# Fitting a nanobody to protein takeout

The surface this nanobody covers on protein takeout, from Aculeata, runs along a helix and spreads onto neighbouring strands and loops, mixing hydrophobic side chains with charged ones.

The target sequence, possibly one domain of the protein: MPHYEFLLALFVTNCLSVALPVSEIPSFLKICHQNDPFLNDCLMESVVSLRPYLKNGIPGLGIPACEPFRLEEIEIDQTSGPIHIHARYNNVSIYGGTNFVPKSIRFDLEENIIRLNLYIPRLEMIANYIMDGRILMLPITGNGVAHGNFTDIDVIMALQLTRYCDERTGLIHQRVEDIYVEFDIGYATVYLDNLFDGDETLSAAMNLFLNDNWNMVIEEIRPKLEETIATLIIDFTNVIFSMFPENVLLPS

The starting nanobody: EVQLVESGGGLVQPGGSLRLSCAASGFSIKKYPMSWVRQAPGKGLEWIGTILRFGVTIYNPSLKSLVTISRDNSKNTLYLQMNSLRAEDTATYYCAALSGGKNEVPSSPYDYWGQGTTVTVSS

Predicted structure:
């Protein structure tokens, strides 16, 4: 336990520090105030004003380009129900996420919850994939490029926040403690190349089956998809929240 | 028992490059957002960047053009590539695992810290 008493003293001292100035925030970002009776309208305006900058990234915040949004790897290991697949997607590119339409944003200050409702007209996903398993009674195996198109996506999110004192600065920060994600997809298409070692007949039949039954496939893997989305949102949000204290992002 | 061990520090001339490593044991770096943080002599901690669980990287804007964070999940190792080093980059460099976010009110954003490796940039 060396330094524990030292670290505790630093933590207590730093938690009593005063607010930082707002000058470190990019000028295009609208800052909303907790005491504003129109807080939720201000938050909506802030999100709308931010959207045009997401395509190429926000260097002043260290945020990477979001069109396309790139992920290193997604793994789906579905072993229950009618779908038993082990799939790995690498070098994932997601197009169209920056075309989202915010429907509502509410910050419940009493419960410390952010509630979001978003509409996304279309997402396109392209990735390298390796897949093995079965869907219903049909075997599936492949190693190639996967394409997905998803349209008319509705997303509901609730982010449960909690506060902590950053021991480095002594300032109070928010962080996402838990998240609820629910999505609904109006329509989806998929294409997996090089199924069944390139057998064109089997590949065409499986791709047709997946597209004829896309809603069943999505519903069966929905818990894993929601978990993946939740993890992505929590991680990204918490890095941003760690960079800026609450009194900068949402002053009184 | 969890350990993070940084290595690869040393003396480097201005304009030079250096690659730091952080070997993790007792947990999988794939399951945590992983950060590099530095502390110059007489100064506070400065965040360099973070690689998220799905491989997205987010950098301190003032350092973004100078650094690259990567990892090798099969070796359970995090890397920091630094280029065009300047005297103000002289610091002790730490790797850290960020809290997963779900199970507790944190007193710190980091669950685990390394011991640090020292980089000295001087002519």
């Amino acid at each position: 336990m060396p330094h524990y008493e030292f670290l505790l003293a630093l933590f207590v001292t730093n938690c009593l520090s005063v607010a930082l100035p707002v000058s470190e925030i990019p000028s295009f970002l609208k800052i909303c105030h907790q005491n504003d009776p129109f807080l939720n309208d201000c938050l909506m305006e802030s999100v709308v004003s931010l959207r045009p900058y997401l395509k190429n990234g926000i260097p002043g915040l260290g945020i990477p380009a979001c069109e396309p949004f790139r992920l290193e790897e997604i793994e789906i290991d579905q072993t229950s129900g009618p779908i038993h697949i082990h799939a790995r997607y690498n070098n994932v590119s997601i197009y169209g996420g920056t075309n989202f339409v915010p429907k509502s944003i509410r910050f419940d200050l009493e419960e410390n919850i952010i509630r979001l409702n978003l509409y996304i007209p279309r997402l396109e996903m392209i990735a390298n994939y390796i897949m093995d398993g079965r869907i219903l009674m049909l075997p599936i195996t492949g190693n190639g490029v996967a394409h997905g198109n998803f349209t008319d996506i509705d997303v509901i999110m609730a982010l449960q926040l909690t506060r902590y004192c950053d021991e480095r600065t002594g300032l109070i920060h928010q962080r996402v403690e838990d998240i609820y994600v629910e999505f609904d997809i109006g329509y989806a298409t998929v294409y997996l190349d090089n199924l069944f070692d390139g057998d064109e007949t089997l590949s065409a039949a499986m791709n047709l089956f997946l597209n004829d039954n896309w809603n069943m496939v999505i519903e069966e893997i929905r818990p894993k998809l929601e978990e993946t989305i939740a993890t992505l949102i929590i991680d990204f949000t918490n890095v941003i929240f760690s960079m800026f204290p609450e009194n900068v992002l949402l002053p009184s | 028992e969890v350990q993070l061990v940084e290595s690869g520090g040393g003396l480097v001339q201005p304009g030079g490059s250096l690659r730091l490593s952080c070997a993790a044991s007792g947990f999988s770096i794939k399951k945590y957002p992983m950060s590099w943080v530095r502390q110059a002599p007489g100064k506070g901690l400065e965040w360099i960047g973070t690689i998220l669980r799905f491989g997205v990287t987010i950098y301190n804007p003032s350092l973004k053009s100078l650094v690259t964070i990567s990892r090798d999940n099969s070796k359970n190792t995090l890397y920091l590539q630094m280029n065009s080093l300047r005297a103000e980059d002289t610091a002790t460099y730490y790797c850290a695992a960020l809290s997963g976010g779900k199970n507790e009110v944190p007193s710190s954003p980091y669950d685990y810290w390394g011991q640090g490796t020292t980089v000295t940039v001087s002519s």

Numbering is sequential along each chain and follows no antibody scheme. The binder's CDR2 loop and nearby framework lie against the target helix from Thr228 to Met243, while CDR3 reaches target Tyr164 and Arg175. Each trial makes a mutation in the incumbent, the best design so far. Every structure here, like every gain, loss or tie, is estimated by computation and has not been measured.

## 1. Ser108 to Thr

Ser108 in CDR3 has no lasting contact with the target, so what does threonine's extra methyl group do? Computed binding stays level. Threonine only grazes target Arg168, apparently too lightly to matter, and the starting design remains the incumbent.

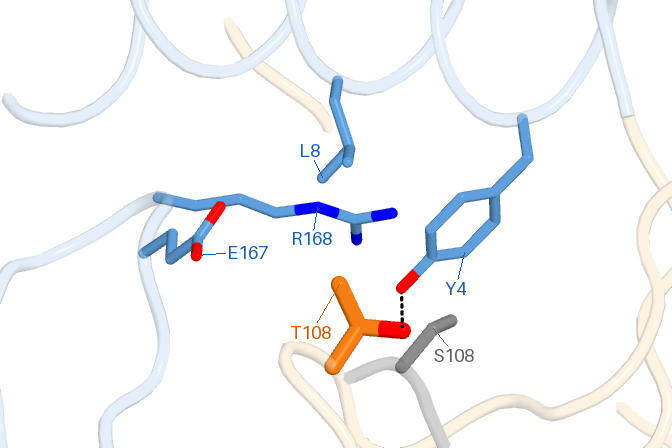
Ser108 to Thr, with the old side chain gray, the new one orange, and target residues including Glu167 and Arg168 blue. Only one of the repeated predictions is pictured each time, with dashes for its possible hydrogen bonds; some don't hold up in repeat predictions, and the text doesn't count them.

## 2. Gly101 to Asp

The backbone of Gly101 in CDR3 hydrogen-bonds to target Arg175. How does an acidic residue fare here? The modelled interaction is about as strong as before. Aspartate makes no stable contact and the hydrogen bond disappears, suggesting that this bond is dispensable. Glycine stays.

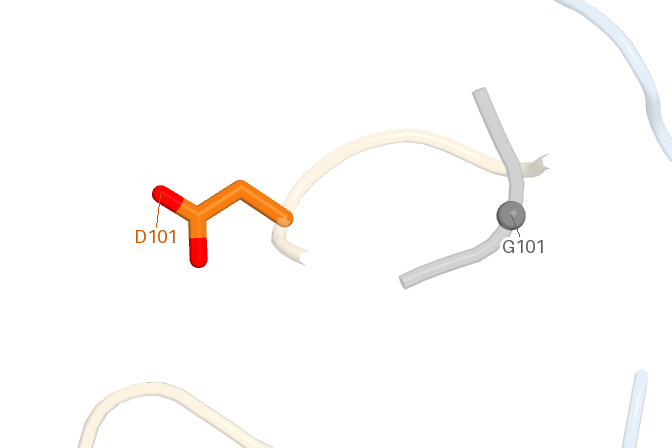
Gly101 to Asp, with the old binder overlaid on the new pose and no target residue near enough to draw.

## 3. Leu98 to Met

Leu98 in CDR3 makes no consistent contact with the target. Does exchanging it for another hydrophobic residue, methionine, matter? Computed binding goes up sharply, and this design becomes the incumbent.

Met98 rests against Val239 on the target helix, probably because its longer, unbranched chain reaches where leucine cannot. The gain comes despite a lost salt bridge between binder Lys30 and target Glu73.

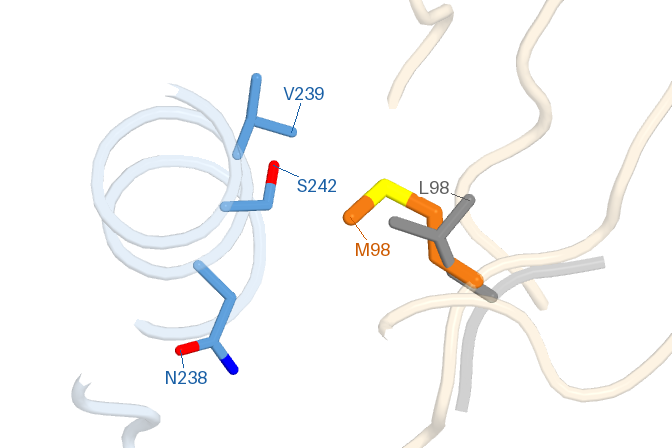
Leu98 to Met beside target Asn238, Val239 and Ser242.

## 4. Val56 to Pro

Val56 in CDR2 leans on target Phe69. What happens when proline's ring takes its place? The modelled interaction gets stronger, and Pro56 joins Met98 in the incumbent.

Proline keeps the contact and adds target Leu71 and Phe236, although binder Lys102 loses its salt bridge to target Asp178. The compact ring seems to suit this hydrophobic patch and may also steady the loop.

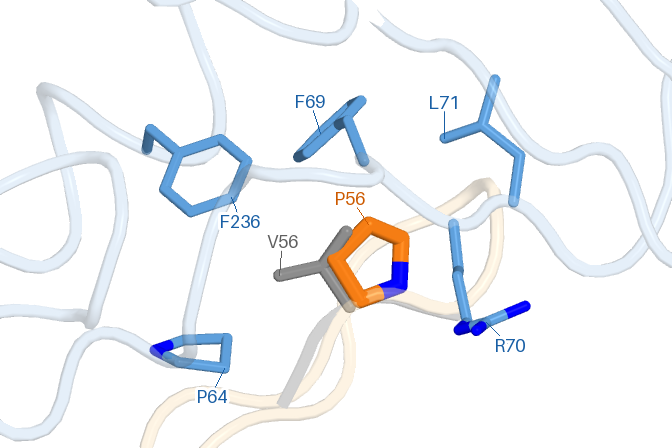
Val56 to Pro with target Pro64, Phe69, Leu71 and Phe236.

## 5. Asn103 to Arg

Asn103 in CDR3 lies against target Arg175. What follows if it too becomes arginine? Predicted binding hardly moves, and the incumbent stands. The new side chain still touches Arg175, bringing like charges close together; perhaps surrounding water softens their repulsion.

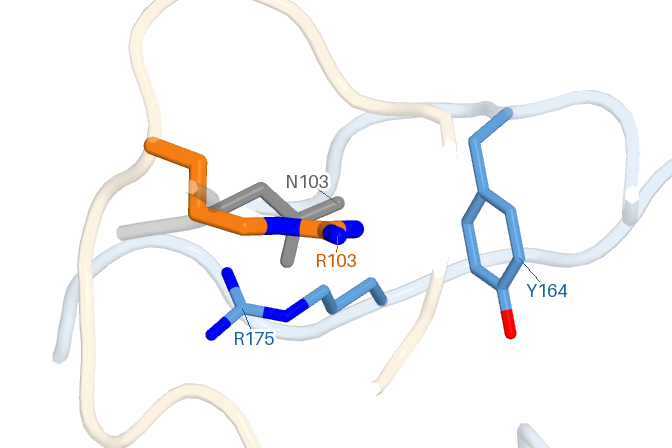
Asn103 to Arg near target Tyr164 and Arg175.

## 6. Pro33 to Lys

Pro33 in CDR1 sits against target Asp235. How does a positively charged lysine do beside that acid? Computed binding goes down steeply, so proline is retained. The mutant cannot be placed reliably on the target, leaving no contacts to interpret. Lysine may be too long for the space, or the loop may need proline's shape.

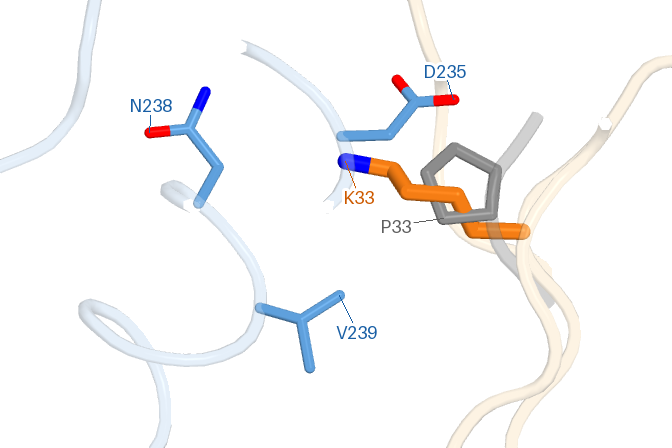
Pro33 to Lys with target Asp235, Asn238 and Val239.

## 7. Met98 to Asp

Met98 in CDR3 touches target Val239, with target Arg175 nearby. What does aspartate make of these surroundings? The mutation is predicted to diminish binding, and methionine stays.

Asp98 forms a salt bridge with Arg175 but gives up Val239. Binder Pro33 and Pro56 also lose touch with target Asp235 and Phe69, respectively. New charge pairs, including those of binder Lys30 with target Glu73 and Glu75, apparently cannot repay the lost packing.

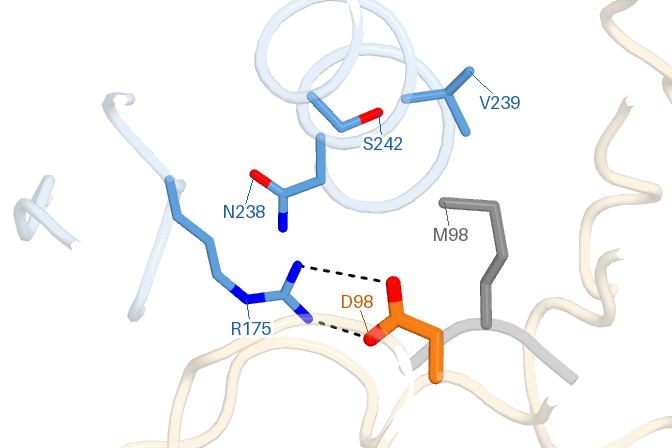
Met98 to Asp among target Arg175, Asn238, Val239 and Ser242.

## 8. Ile58 to Met

Ile58 in CDR2 already contacts target Gly62, Phe236 and Val239. How does methionine compare? The modelled interaction gets much stronger, and the incumbent now carries Pro56, Met58 and Met98.

Methionine keeps those partners and also reaches target Ile240, so its flexible chain plausibly fills the hydrophobic space better. Other contacts rearrange and may contribute: binder Pro56 meets target Leu232 and binder Ser108 hydrogen-bonds to target Arg175, while binder Phe54 leaves target Leu71.

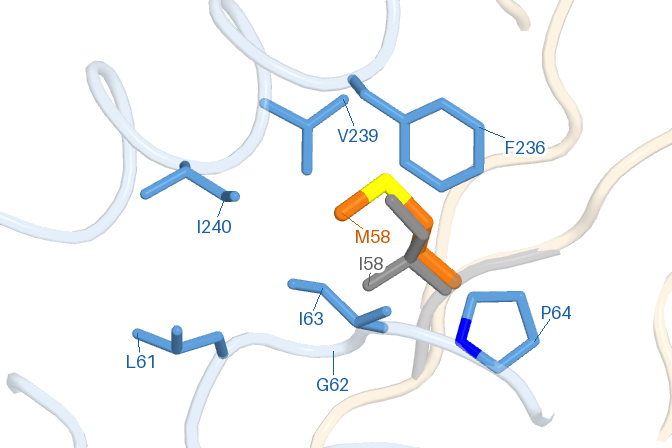
Ile58 to Met with target Gly62, Phe236, Val239 and Ile240.

## 9. Ser108 to Gly

Ser108 in CDR3 now bonds to target Arg175 through its backbone. Does removing the side chain change anything? Computed binding goes down, so serine is kept.

Glycine loses the bond and merely brushes target Tyr164, while binder Pro109 loses its hold on that tyrosine. Since threonine is tolerated here in the starting design, the likely trouble is glycine's extra backbone freedom.

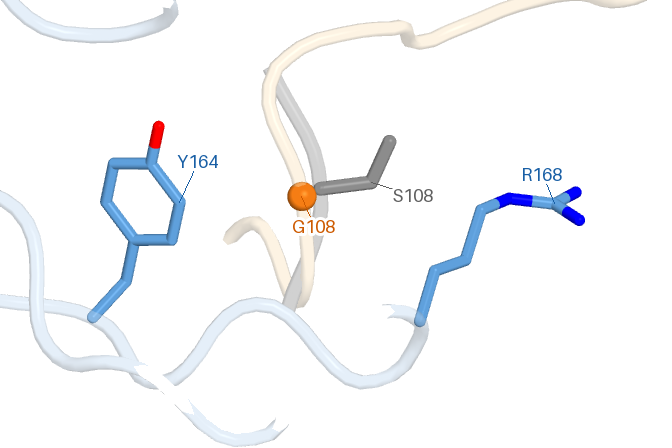
Ser108 to Gly near target Tyr164 and Arg168.

## 10. Thr57 to Ile

Thr57 in CDR2 skims target Gly62 and Pro64. What does a more hydrophobic isoleucine bring? The modelled interaction is essentially unchanged, and threonine remains. Isoleucine makes the same faint contacts, suggesting that this side chain, unlike its immediate neighbours, points largely away from the target.

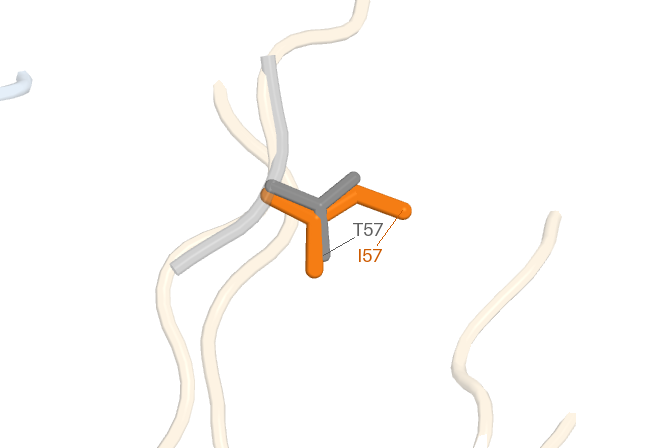
Thr57 to Ile, with no target residue within drawing distance.

## 11. Pro109 to Trp

Pro109 in CDR3 nestles against target Tyr164 and Ser242. What comes of putting a large tryptophan there? It is predicted to diminish binding greatly, and the incumbent holds.

Tryptophan keeps both partners, hydrogen-bonds to Tyr164 and spreads onto target Arg175, Asn238 and Phe241. Yet other contacts vanish, including the backbone hydrogen bond between binder Ser107 and target Glu167. Added surface probably cannot compensate for losing proline's control of the loop.

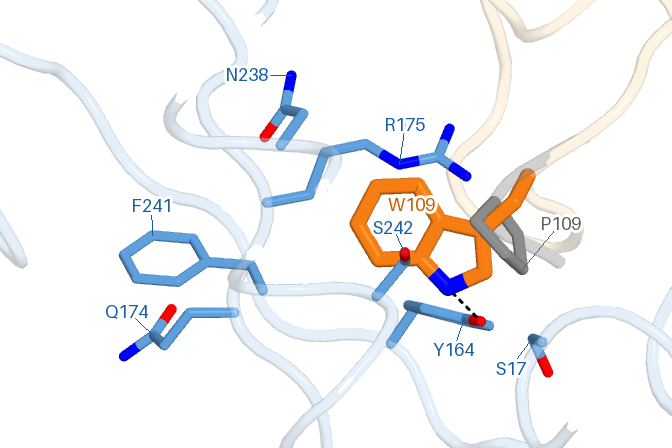
Pro109 to Trp among target Tyr164, Arg175, Asn238, Phe241 and Ser242.

## 12. Tyr110 to Glu

Tyr110 in CDR3 has only a glancing contact with target Arg168. How does glutamate, opposite in charge to that arginine, perform? The modelled interaction gets far weaker, and tyrosine stays.

Glutamate finds no lasting partner and the binder shifts, separating its Pro33, Leu45 and Trp47 from target Asp235, Arg168 and Val239, respectively. Tyrosine may therefore support the nanobody's own binding shape.

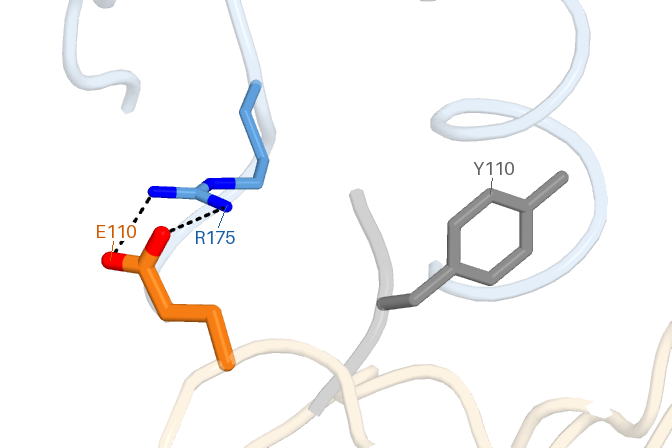
Tyr110 to Glu with target Arg175, the old binder superimposed on the new pose.

## 13. Gly100 to Val

Gly100 in CDR3 lightly touches target Ile234 and Asp235. What is the effect of adding valine's branched side chain? Computed binding holds steady, and the mutation is not adopted. Valine just reaches target Arg175, whose hydrogen bond passes from the backbone of binder Ser108 to that of Gly101, seemingly an even trade.

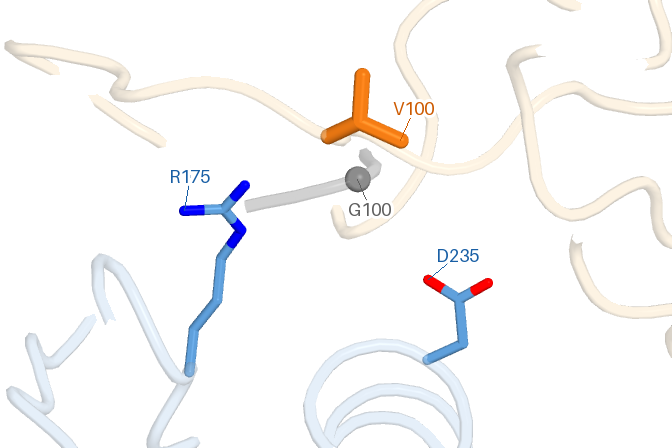
Gly100 to Val near target Arg175 and Asp235.

## 14. Phe54 to Met

Phe54 in CDR2 presses against target Thr228, Thr231 and Leu232, and its backbone pairs with that of target Glu72. Does swapping its ring for methionine make a difference? Predicted binding is much the same, so phenylalanine remains.

Methionine preserves these contacts and adds target Leu71 and Ile74, while binder Pro56 loses Leu232. A long hydrophobic chain appears able to stand in for the ring.

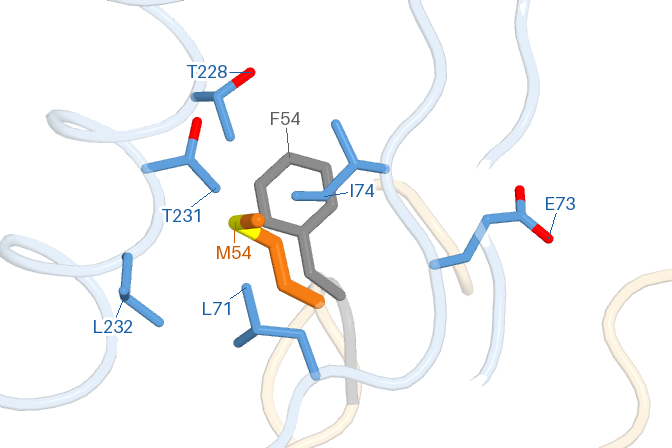
Phe54 to Met with target Leu71, Ile74, Thr228, Thr231 and Leu232.

## 15. Pro109 to Met

How does methionine, slimmer and more flexible than tryptophan, fare where binder Pro109 meets target Tyr164 and Ser242? Computed binding goes down, and proline is kept.

Methionine touches the same residues, but the backbone bond between binder Ser107 and target Glu167 is again among the losses. That shared loss supports the inference that proline shapes this stretch of CDR3.

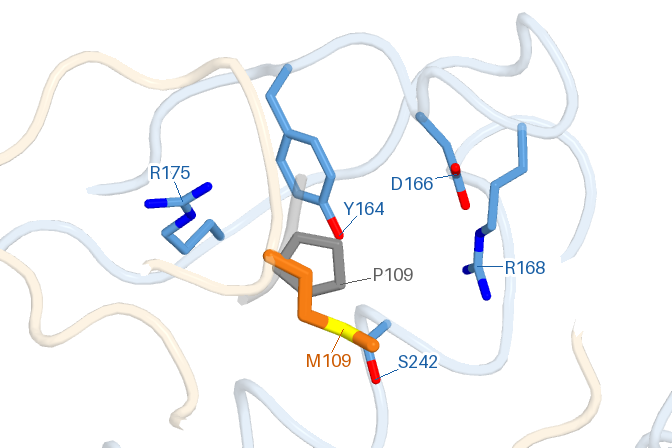
Pro109 to Met beside target Tyr164, Arg175 and Ser242.

## 16. Gly100 to Trp

Binder Gly100 lies just within reach of target Ile234 and Asp235. What if it takes the largest side chain of all? The modelled interaction shows no clear change, leaving the incumbent in place.

Trp100 bonds to target Arg175 through its backbone, while binder Asn103 and Ser108 lose contacts with that arginine. Neither valine nor tryptophan packs firmly, so this position probably faces open space.

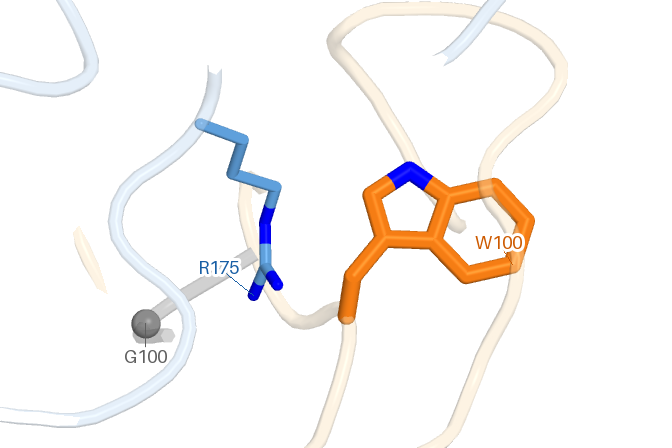
Gly100 to Trp with target Arg175, the old binder overlaid on the new pose.

## 17. Phe54 to Thr

Binder Phe54 covers target Thr228, Thr231 and Leu232. What happens with a small, polar threonine instead? The modelled interaction gets weaker, and the mutation is dropped.

Threonine keeps the backbone bond to target Glu72 but no longer reaches Thr228, and CDR3 loses contacts with target Glu167 and Arg175. Given that methionine is tolerated, hydrophobic bulk seems to matter here more than aromaticity.

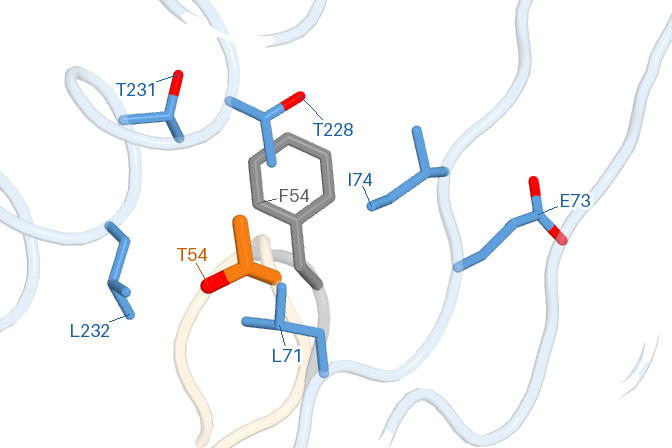
Phe54 to Thr with target Leu71, Thr228, Thr231 and Leu232.

## What this target wants

The best design combines Val56 to Pro, Ile58 to Met and Leu98 to Met, and its computed binding is far stronger than that of the start.

Its sequence: EVQLVESGGGLVQPGGSLRLSCAASGFSIKKYPMSWVRQAPGKGLEWIGTILRFGPTMYNPSLKSLVTISRDNSKNTLYLQMNSLRAEDTATYYCAAMSGGKNEVPSSPYDYWGQGTTVTVSS

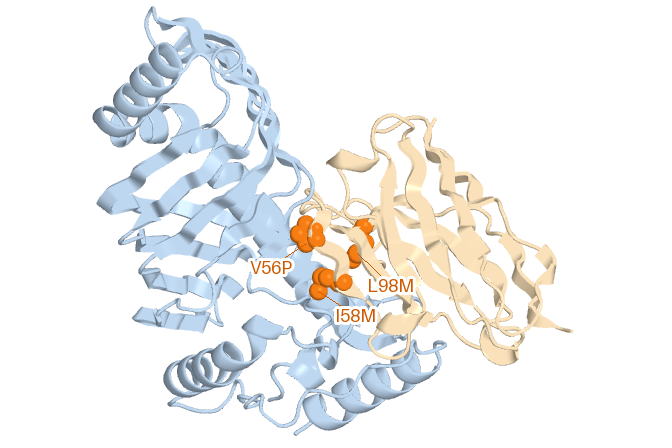
The whole final complex, with the target pale blue, the binder pale orange and the mutated side chains as orange spheres.

The predictions favor close hydrophobic packing along the target helix. Flexible methionines suit binder positions 58 and 98, both touching target Val239, with Met58 also reaching Ile240. A compact proline suits position 56, against target Phe69, Leu71, Leu232 and Phe236, and position 54 prefers a large hydrophobic side chain. Binder Trp47, Thr50 and Leu52 extend this surface, and Arg53 pairs with target Asp235, though no trial tests them.

The predictions also favor keeping the residues that appear to shape the binder's loops: Pro33, Pro109 and Tyr110. Positions 57, 100, 101 and 103 tolerate the mutations tried, without benefit. The changes to avoid are lysine at 33, acids at 98 or 110, glycine at 108, a small polar residue at 54, and bulk in place of Pro109, even when it touches more of the target.